A tyrosine on one strand of the DUF3006 domain-containing protein from Planococcus lay at the heart of this binding site, amid hydrophobic side chains with charged residues around them. The binder was a nanobody. All structures and outcomes here were computed, and experiments might show otherwise.

Target sequence: MKGILDRIEDDLYAVILVEEEGLELILPANRLPAGSTINSWFNIDAEDGQLAVTLDYETSFIKTKQAEEIMARLRKQKKGSRFKRE

Starting nanobody: QVQLQESGGGLVQAGGSLRLSCTTSGLTSSIKLVSWFRQAPGEEREFVGAINLLLGATDYADSVKGRFTISRDNAKNTFYLQMNSLKTEDTAVYYCAAPTRLRGGSGRLKTYWGQGTQVTVSS

Structure prediction before any mutation:
């Protein structure tokens, strides 16, 4: 399953929002994979009772590009305003 | 509100085993994770392991993996840390902790800690 790092609480616990479940996965922040940042995406595996959380660089890249495209479109719409000067 | 209390600490010879208990009470349905930490004198608190209640999955620090096992007894709201093949470097005060969602569903967590139980491993 996939999830996104939403926040770190008390500098101690990471809160991951699980895609398609509407659930929160909580784990100690120092157990996040190296290179984790807010809005990083993870592959989450709990088979055989052992938790595995790994960075999903491909999903993180795709989601970041989608968000940049949305923000660029919104900025382009706002540039049609007469009050904006560049 | 959640309360946690550790028990089962003591003195044990290296190579031996010991089982710690973490008993939970209060609003225990709000618990999402039970974690074990330890702290030796003059050192920072160190993650030992955790059981995630959403997935029923465990995670362990590399230093204890294969030697320590976390389990749960739902009937008693009790979580166990089974410690096998103990080493002198496992000597510490052991704490259980539970991040819980505050009432009202805001998503903010509060971490509740037990008072700790001493484990001493002699050579």
């Amino acid at each position: 399953m996939k999830g996104i790092l939403d926040r770190i609480e008390d500098d101690l616990y990471a809160v991951i929002l699980v895609e398609e479940e509407g659930l929160e996965l909580i784990l100690p922040a120092n157990r996040l994979p190296a290179g984790s940042t807010i809005n990083s995406w993870f592959n989450i595996d709990a088979e055989d009772g052992q938790l595995a959380v790994t960075l999903d660089y491909e999903t993180s890249f795709i989601k970041t590009k989608q968000a940049e495209e949305i923000m660029a479109r919104l900025r382009k719409q706002k540039k049609g305003s007469r009050f904006k000067r560049e | 509100q959640v309360q946690l209390q550790e028990s089962g600490g003591g003195l044990v010879q290296a190579g031996g085993s010991l089982r710690l208990s973490c008993t939970t009470s209060g609003l225990t349905s709000s618990i999402k994770l039970v974690s074990w930490f330890r702290q030796a004198p003059g050192e920072e608190r160190e993650f030992v392991g955790a059981i995630n209640l959403l997935l029923g999955a465990t995670d362990y620090a590399d230093s204890v993996k294969g030697r320590f096992t976390i389990s749960r007894d739902n009937a008693k709201n009790t979580f166990y840390l089974q410690m096998n093949s103990l080493k002198t470097e496992d000597t510490a005060v052991y704490y259980c902790a539970a991040p819980t969602r505050l009432r009202g569903g805001s998503g903010r967590l509060k971490t509740y800690w037990g008072q700790g139980t001493q484990v001493t491993v002699s050579s």

Numbering ran sequentially along each chain, without an antibody scheme. At the start, target Y13 and I26 met the binder's CDR1 and CDR3 loops. CDR2 lay against target L23, L25, G49 and L51, while framework aromatics covered target L12, P28 and R31. Each mutant was built on the running best, initially this design, and its edits were kept only if predicted binding improved.

A57R/R101F changed a binder alanine resting on target L51 and an arginine that formed a salt bridge with target E24, near the like-charged R7. Honestly, the mutant looked like a step backward in the predictions. No reliable pose emerged. Arginine may have been too large and polar beside target L51, though the two edits could not be separated.

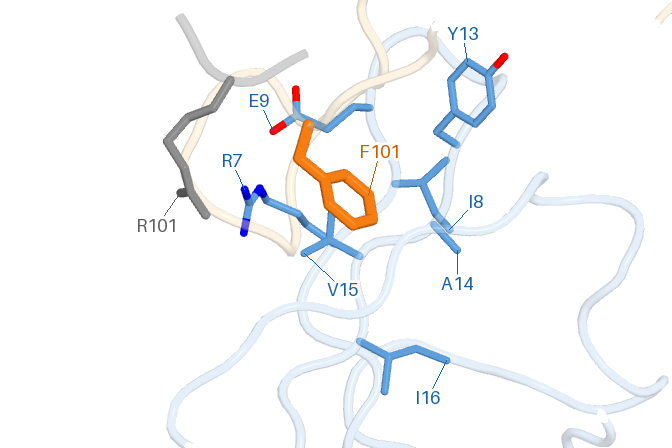
R101F, laid onto the earlier design's pose near target R7, E9, Y13 and V15, with the old side chain gray, the new one orange and target residues blue. Dashes in these pictures mark polar contacts in a single prediction; some don't hold up in repeat predictions, and the text doesn't count them.

L33F/T58A replaced a CDR1 leucine nestled among target Y13, I26, L27 and P28, and a CDR2 threonine hydrogen-bonded to the backbone of target G49 and L51. With these edits, the binder was expected to bind less tightly. Its placement was uncertain, but a rigid ring could plausibly have crowded the space that leucine filled.

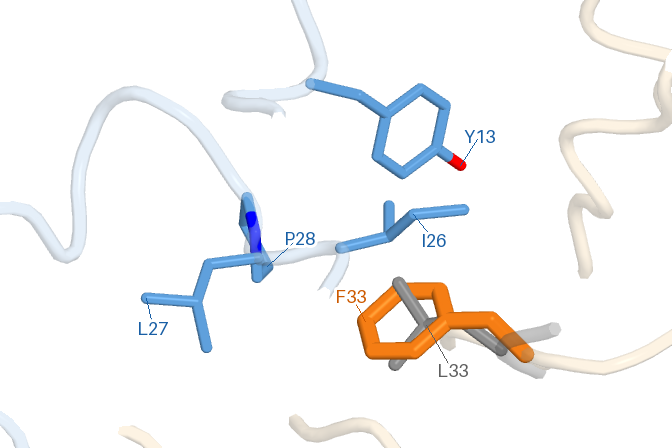
L33F among target Y13, I26, L27 and P28.

S35N/P99M altered the binder serine that hydrogen-bonded to target Y13 and the proline lying against target Y13 and I26. Against the running best, the mutant tied on predicted affinity and was set aside. The asparagine only grazed target Y13 and P28, and the methionine kept Y13 but not I26. Binder T111 and W113 lost their packing, while binder L54 reached target L25, which may have offset some of the losses.

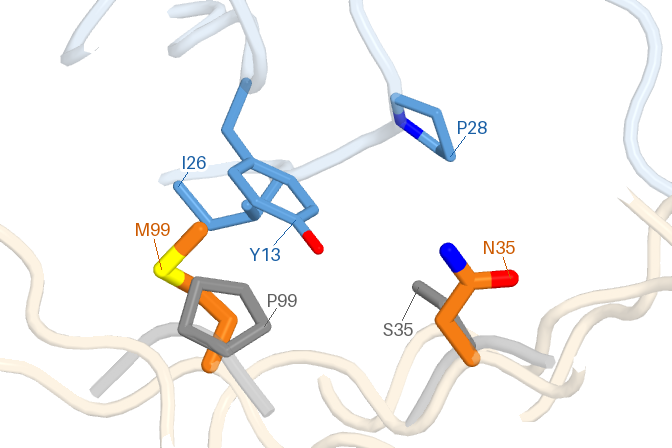
S35N and P99M beside target Y13, I26 and P28.

L33V/P99I put beta-branched side chains at two binder positions that both touched target Y13 and I26. The mutant showed greatly reduced binding in the model and could not be placed with confidence. Valine shortened the side chain at 33, while isoleucine added bulk and removed proline's backbone constraint at 99, so either might have spoiled the fit.

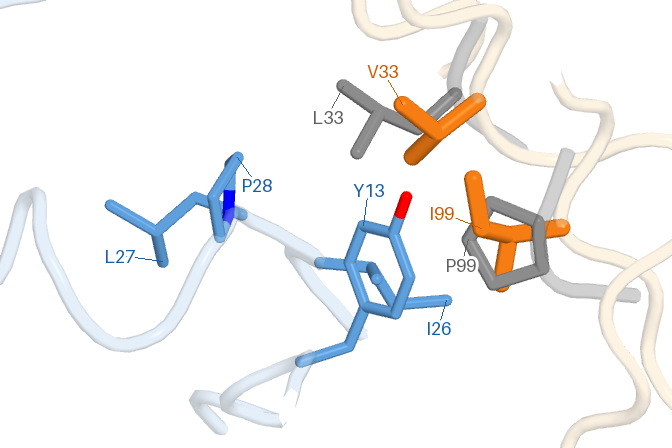
L33V and P99I with target Y13, I26, L27 and P28.

L54F/G107N changed a CDR2 leucine touching target L23 and a CDR3 glycine whose backbone hydrogen-bonded to target R7. As predicted, this mutant looked like a wash, and neither edit was kept. Both contacts persisted. The ring apparently offered nothing beyond leucine, and a backbone hydrogen bond can often survive a change of side chain.

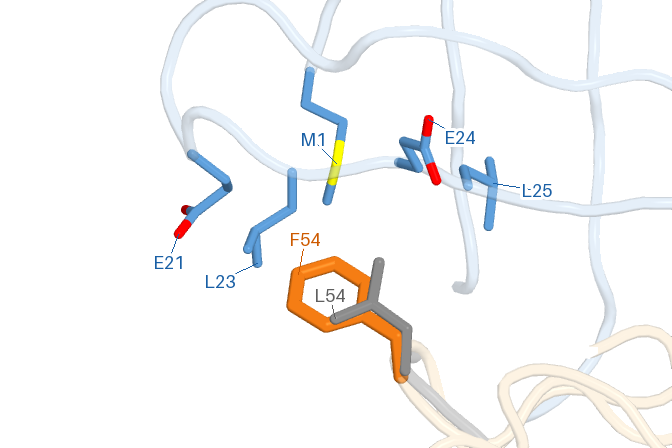
L54F near target M1, L23 and L25.

T58D/A97Q/T111D altered the binder threonine bonded to target G49 and L51, an alanine brushing target Y13, and a threonine that touched Y13 and hydrogen-bonded to target D10. With these edits, the binder was expected to bind far less tightly. There was no dependable pose to inspect. Carboxylates beside backbone carbonyls and target D10 could have been repulsive, and the glutamine may have lacked room.

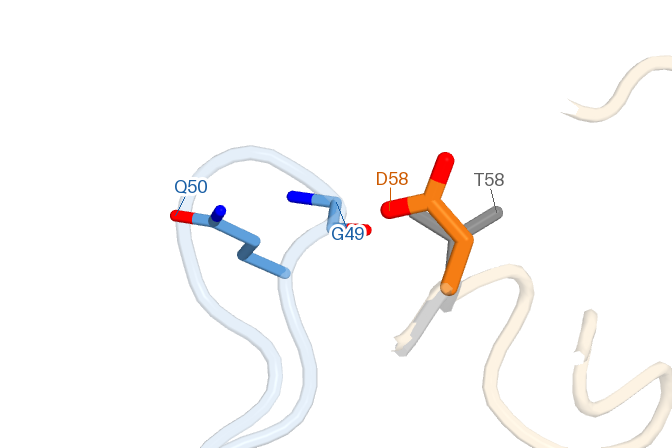
T58D beside target G49 and Q50.

L33W/L54W enlarged two binder leucines, the first set among target Y13, I26, L27 and P28, the second against target L23. Against the running best, the mutant lost on predicted affinity. Its contacts were unresolved. Since a ring at binder position 54 had been tolerated, crowding at 33 seemed the likelier cause, although tryptophan might have been too large at either.

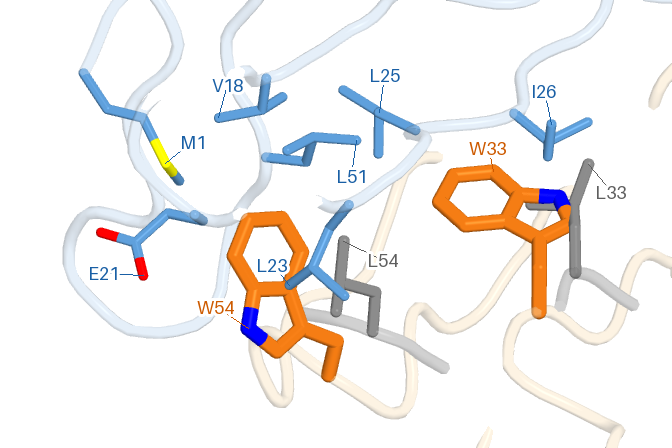
L33W and L54W with target L23, L25, I26 and L51.

N52K/A57L replaced a binder asparagine that touched target L25 and hydrogen-bonded to the I26 backbone, along with the alanine on target L51. The mutant showed sharply reduced binding in the calculation, with no trustworthy pose. A long, charged lysine would probably struggle to reproduce asparagine's short-range bond, and leucine may have overfilled the alanine's space.

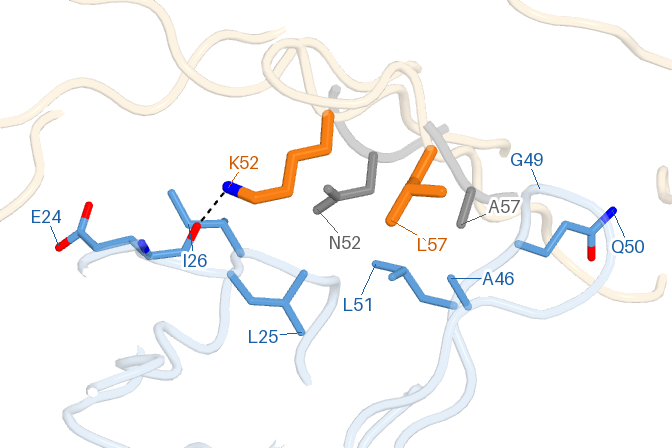
N52K and A57L near target L25, I26, G49 and L51.

L54V/G104D shortened the binder leucine on target L23 and added a charge at a CDR3 position with no lasting target contact. Honestly, the mutant looked like an improvement in the model, and it became the running best. Valine touched both target L23 and L25, binder A57 gained target G49, and binder K32 left target I26. The smaller side chain may have let CDR2 settle closer. The aspartate made no steady contact, but an indirect contribution remained possible.

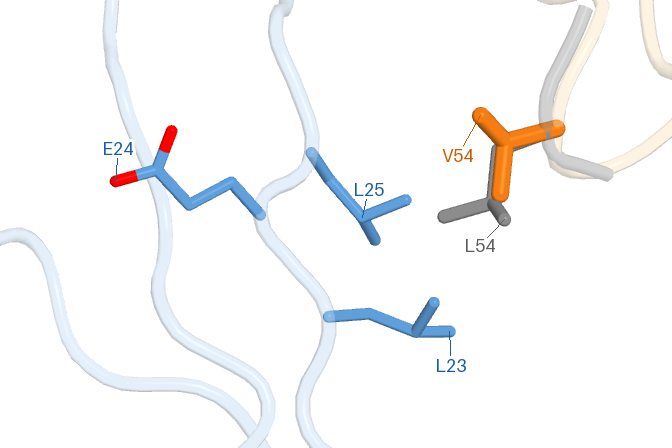
L54V beside target L23, E24 and L25.

R101I/R103H removed two CDR3 arginines, the first paired with target E24 near R7, the second without a steady partner. With these edits, the binder was expected to bind about as tightly, so the running best stood. Isoleucine lay against target E24 and I26, binder L109 gained target Y13, and binder A57 lost target G49. New packing and relief of charge repulsion may have roughly repaid the lost salt bridge.

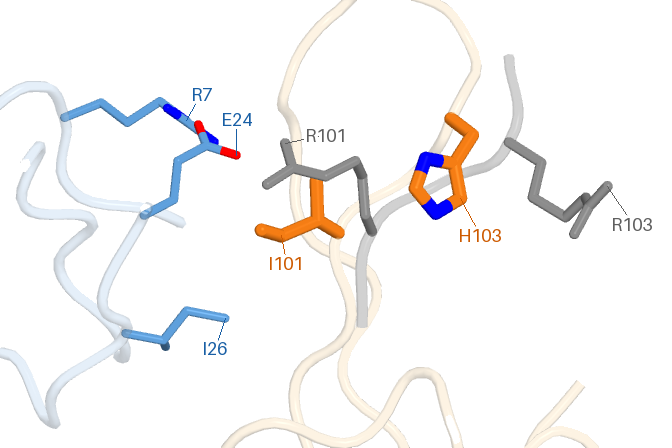
R101I and R103H with target R7, E24 and I26.

T58I/D59Q/P99V changed the binder threonine bonded to target G49 and L51, an aspartate that paired with target R31 and touched L51, and the proline on target Y13 and I26. Against the running best, the mutant lost on computed affinity. Isoleucine kept only the backbone bond to target G49, glutamine rested on R31 and L51, and valine retained proline's partners. Binder V54, A57 and Y60 lost contacts with target L25, G49 and R31, respectively, while binder K32 regained target I26 and binder R103 paired with target E24 near R7. The scattered changes suggested shifted loops without implicating any one edit.

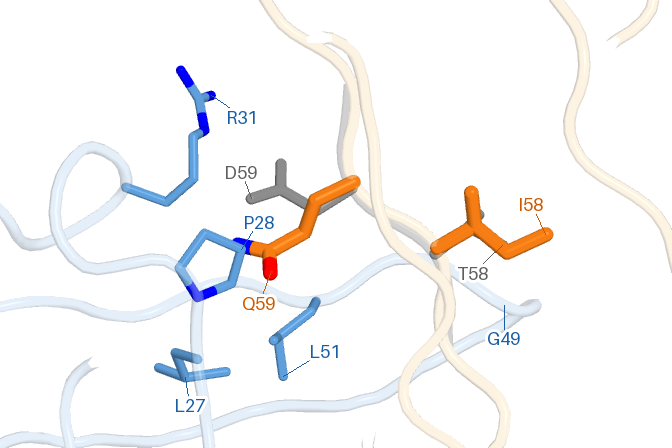
T58I and D59Q near target R31, G49 and L51.

L33F/G107K/T111Y enlarged the binder leucine among target Y13, I26, L27 and P28, the glycine bonded to target R7, and the threonine on target Y13. The mutant showed much weaker predicted binding and no convincing pose. Two new rings may have competed for room around target Y13, while lysine brought positive charge toward R7.

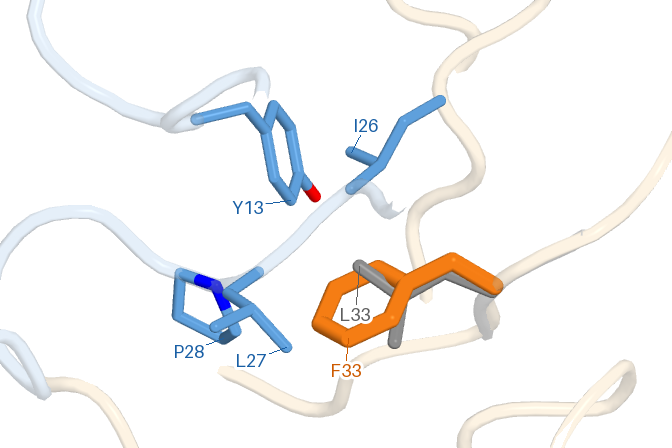
L33F laid onto the earlier design's pose, with target Y13, I26, L27 and P28.

T58I/D59Q again replaced the binder threonine bonded to target G49 and L51 and the aspartate paired with target R31, this time leaving binder P99 alone. This mutant looked like a predicted improvement and became the running best. Isoleucine again bonded to target G49, and glutamine lay on R31 and L51. Binder D62 took over the salt bridge to target R31, binder L55 reached target L51, and the backbone of binder L109 bonded to target E9. The pair seemingly improved packing while the arginine kept a charged partner. The comparison also identified P99V as the liability in the earlier triple mutant.

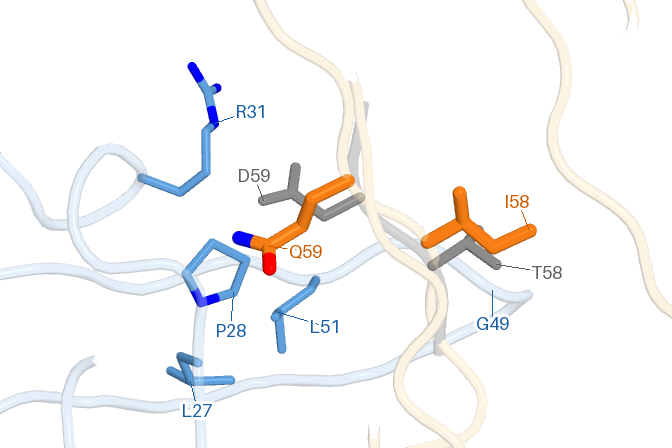
T58I and D59Q with target L27, P28, R31, G49 and L51.

G56S/P99V altered a CDR2 glycine that skimmed target G49 and the binder proline on target Y13 and I26. With these edits, the binder was expected to bind less tightly. Both positions kept their partners, but binder S35, R101 and G107 lost their hydrogen bond or salt bridge to target Y13, E24 and R7, respectively. Binder R103 again moved toward target E24 and R7, and binder K65 approached the like-charged target R31. Valine at 99 probably disturbed the surrounding loop.

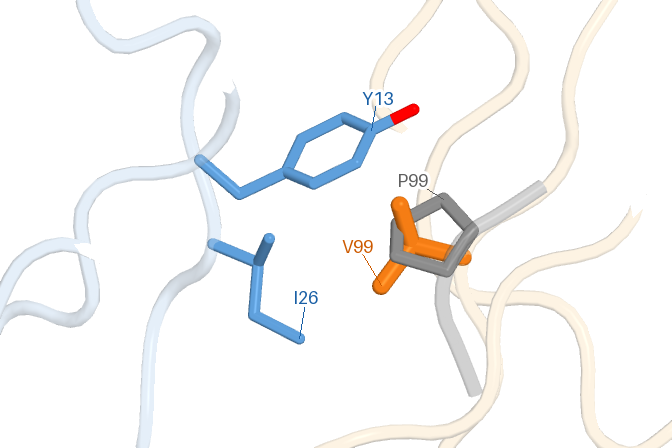
P99V against target Y13 and I26.

S35N/R101L replaced the binder serine bonded to target Y13 and the arginine that now held target E24 by both side chain and backbone, close to target R85. Against the running best, the mutant lost heavily on predicted affinity. Its pose was too uncertain to explain why. S35N and removal of this arginine had each appeared in a tie, so the combination, the changed background or leucine's shape may have mattered.

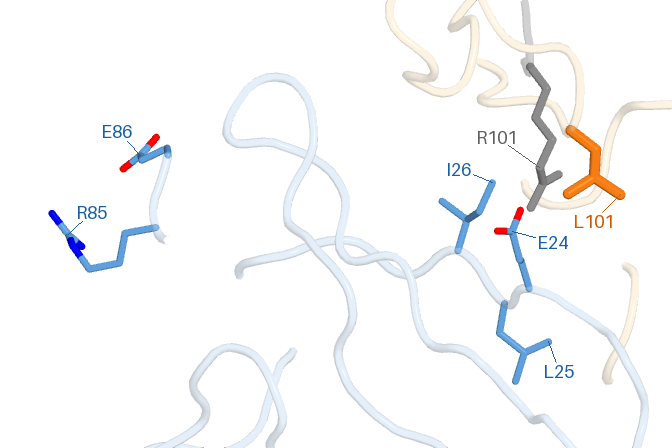
R101L near target E24, I26 and R85.

A57E/Q59L changed two binder residues touching target L51, the glutamine also lying along target R31. The mutant showed greatly reduced binding in the model, and its new contacts could not be established. Burying a carboxylate against leucine would likely be costly. Arginine, leucine and glutamate at binder position 57 had now all accompanied losses, suggesting limited room, though none was tried alone.

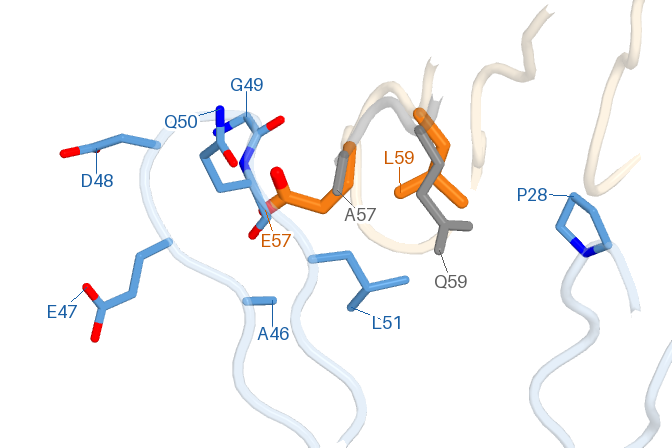
A57E and Q59L near target P28, D48, G49 and L51.

G56S/R101I/G107S changed the binder glycine skimming target G49, the arginine held by target E24 near R85, and the glycine bonded to target R7. Honestly, the mutant looked like an improvement in the calculation, and all three edits were carried forward. The serines preserved the glycines' contacts, isoleucine settled on target E24 and I26, and binder L109 gained target Y13 and V15. Fuller hydrophobic packing and less flexible loops may both have helped. R101I had earlier been part of a tie, so it could not take sole credit.

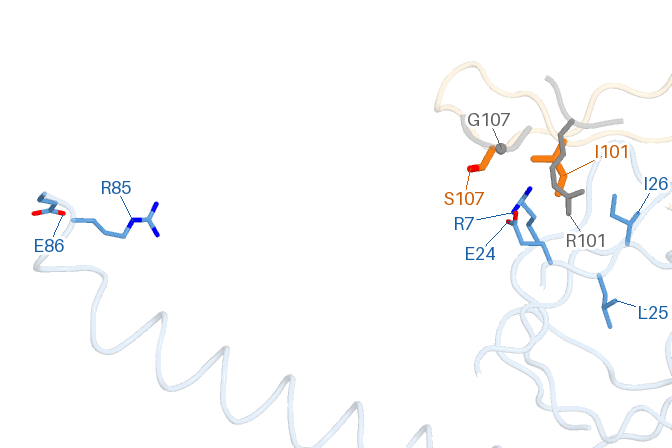
R101I and G107S with target R7, E24, I26 and R85.

I58T/Q59D/S107G restored three starting residues, at binder positions that bonded to target G49, lay on target R31 and L51, and bonded to target R7, respectively. With these edits, the binder was expected to bind less tightly. Threonine recovered its additional hydrogen bonds, aspartate regained target R31 as a salt-bridge partner, and glycine kept the R7 bond. However, binder L55 lost target L51, binder D62 lost R31, and binder L109 lost its bond to target E9, which may have outweighed those gains.

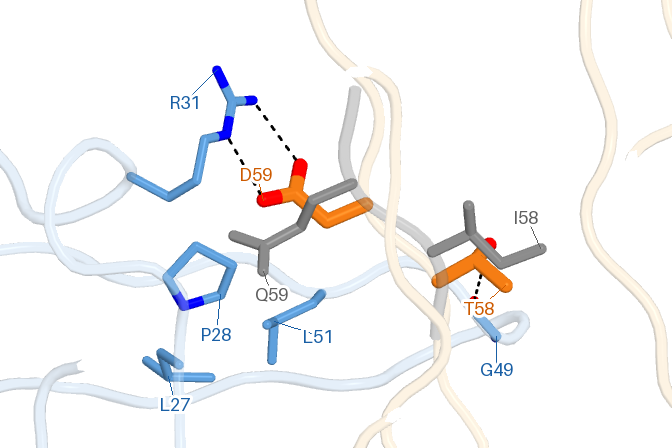
I58T and Q59D near target R31, G49 and L51.

I58T/Q59D reverted only the binder isoleucine bonded to target G49 and the glutamine on target R31 and L51. Against the running best, this mutant also lost on predicted affinity, so the decline did not require S107G. The original polar contacts returned, including the backbone bond from binder Y60 to target R31, yet binder L55 and D62 again let go of target L51 and R31. Extra hydrogen bonds at one position were apparently worth less than the arrangement of its neighbours.

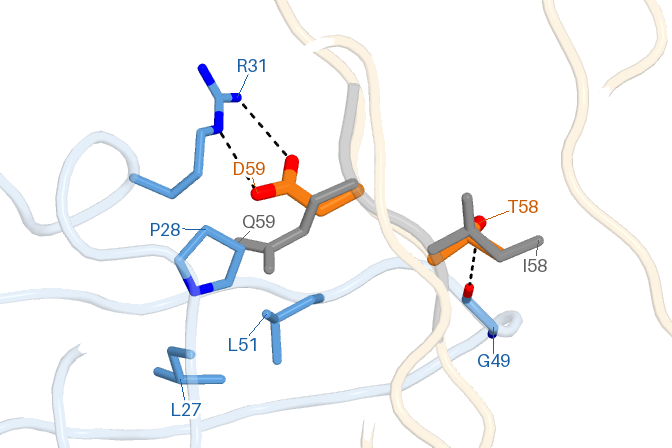
I58T and Q59D with target L27, P28, R31, G49 and L51.

The best design overall carried L54V/G56S/T58I/D59Q/R101I/G104D/G107S. It was predicted to bind far better than the start, with moderate confidence in the modelled interface.

Final nanobody: QVQLQESGGGLVQAGGSLRLSCTTSGLTSSIKLVSWFRQAPGEEREFVGAINLVLSAIQYADSVKGRFTISRDNAKNTFYLQMNSLKTEDTAVYYCAAPTILRDGSSRLKTYWGQGTQVTVSS

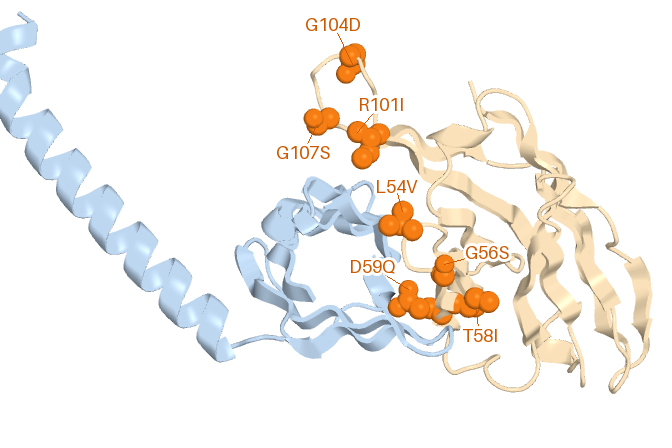
The whole final complex, with the target pale blue, the binder pale orange and side chains that differ from the start as orange spheres.

The predictions favored a close, mostly aliphatic fit over target Y13 and I26, supplied by binder L33, P99, I101 and L109, with S35 and T111 alongside the tyrosine. Binder N52 bonded to the target backbone, the backbone of binder S107 held target R7, and framework F37, F47 and W113 covered target L12 and P28. Along target L25 and L51, the preferred binder had compact V54 and A57 flanking L55. Near target G49 and R31, the best-supported choice was binder I58 with neutral Q59, leaving the salt bridge to binder D62.

The clearest edit to avoid was P99V. The predictions also disfavored mutants with aromatics or valine at binder position 33, lysine at 52, larger residues at 57, or aspartate or tyrosine at 111, although those edits always came with others. Overall, they favored modest side chains that fitted the target's hydrophobic strands over added bulk or charge there.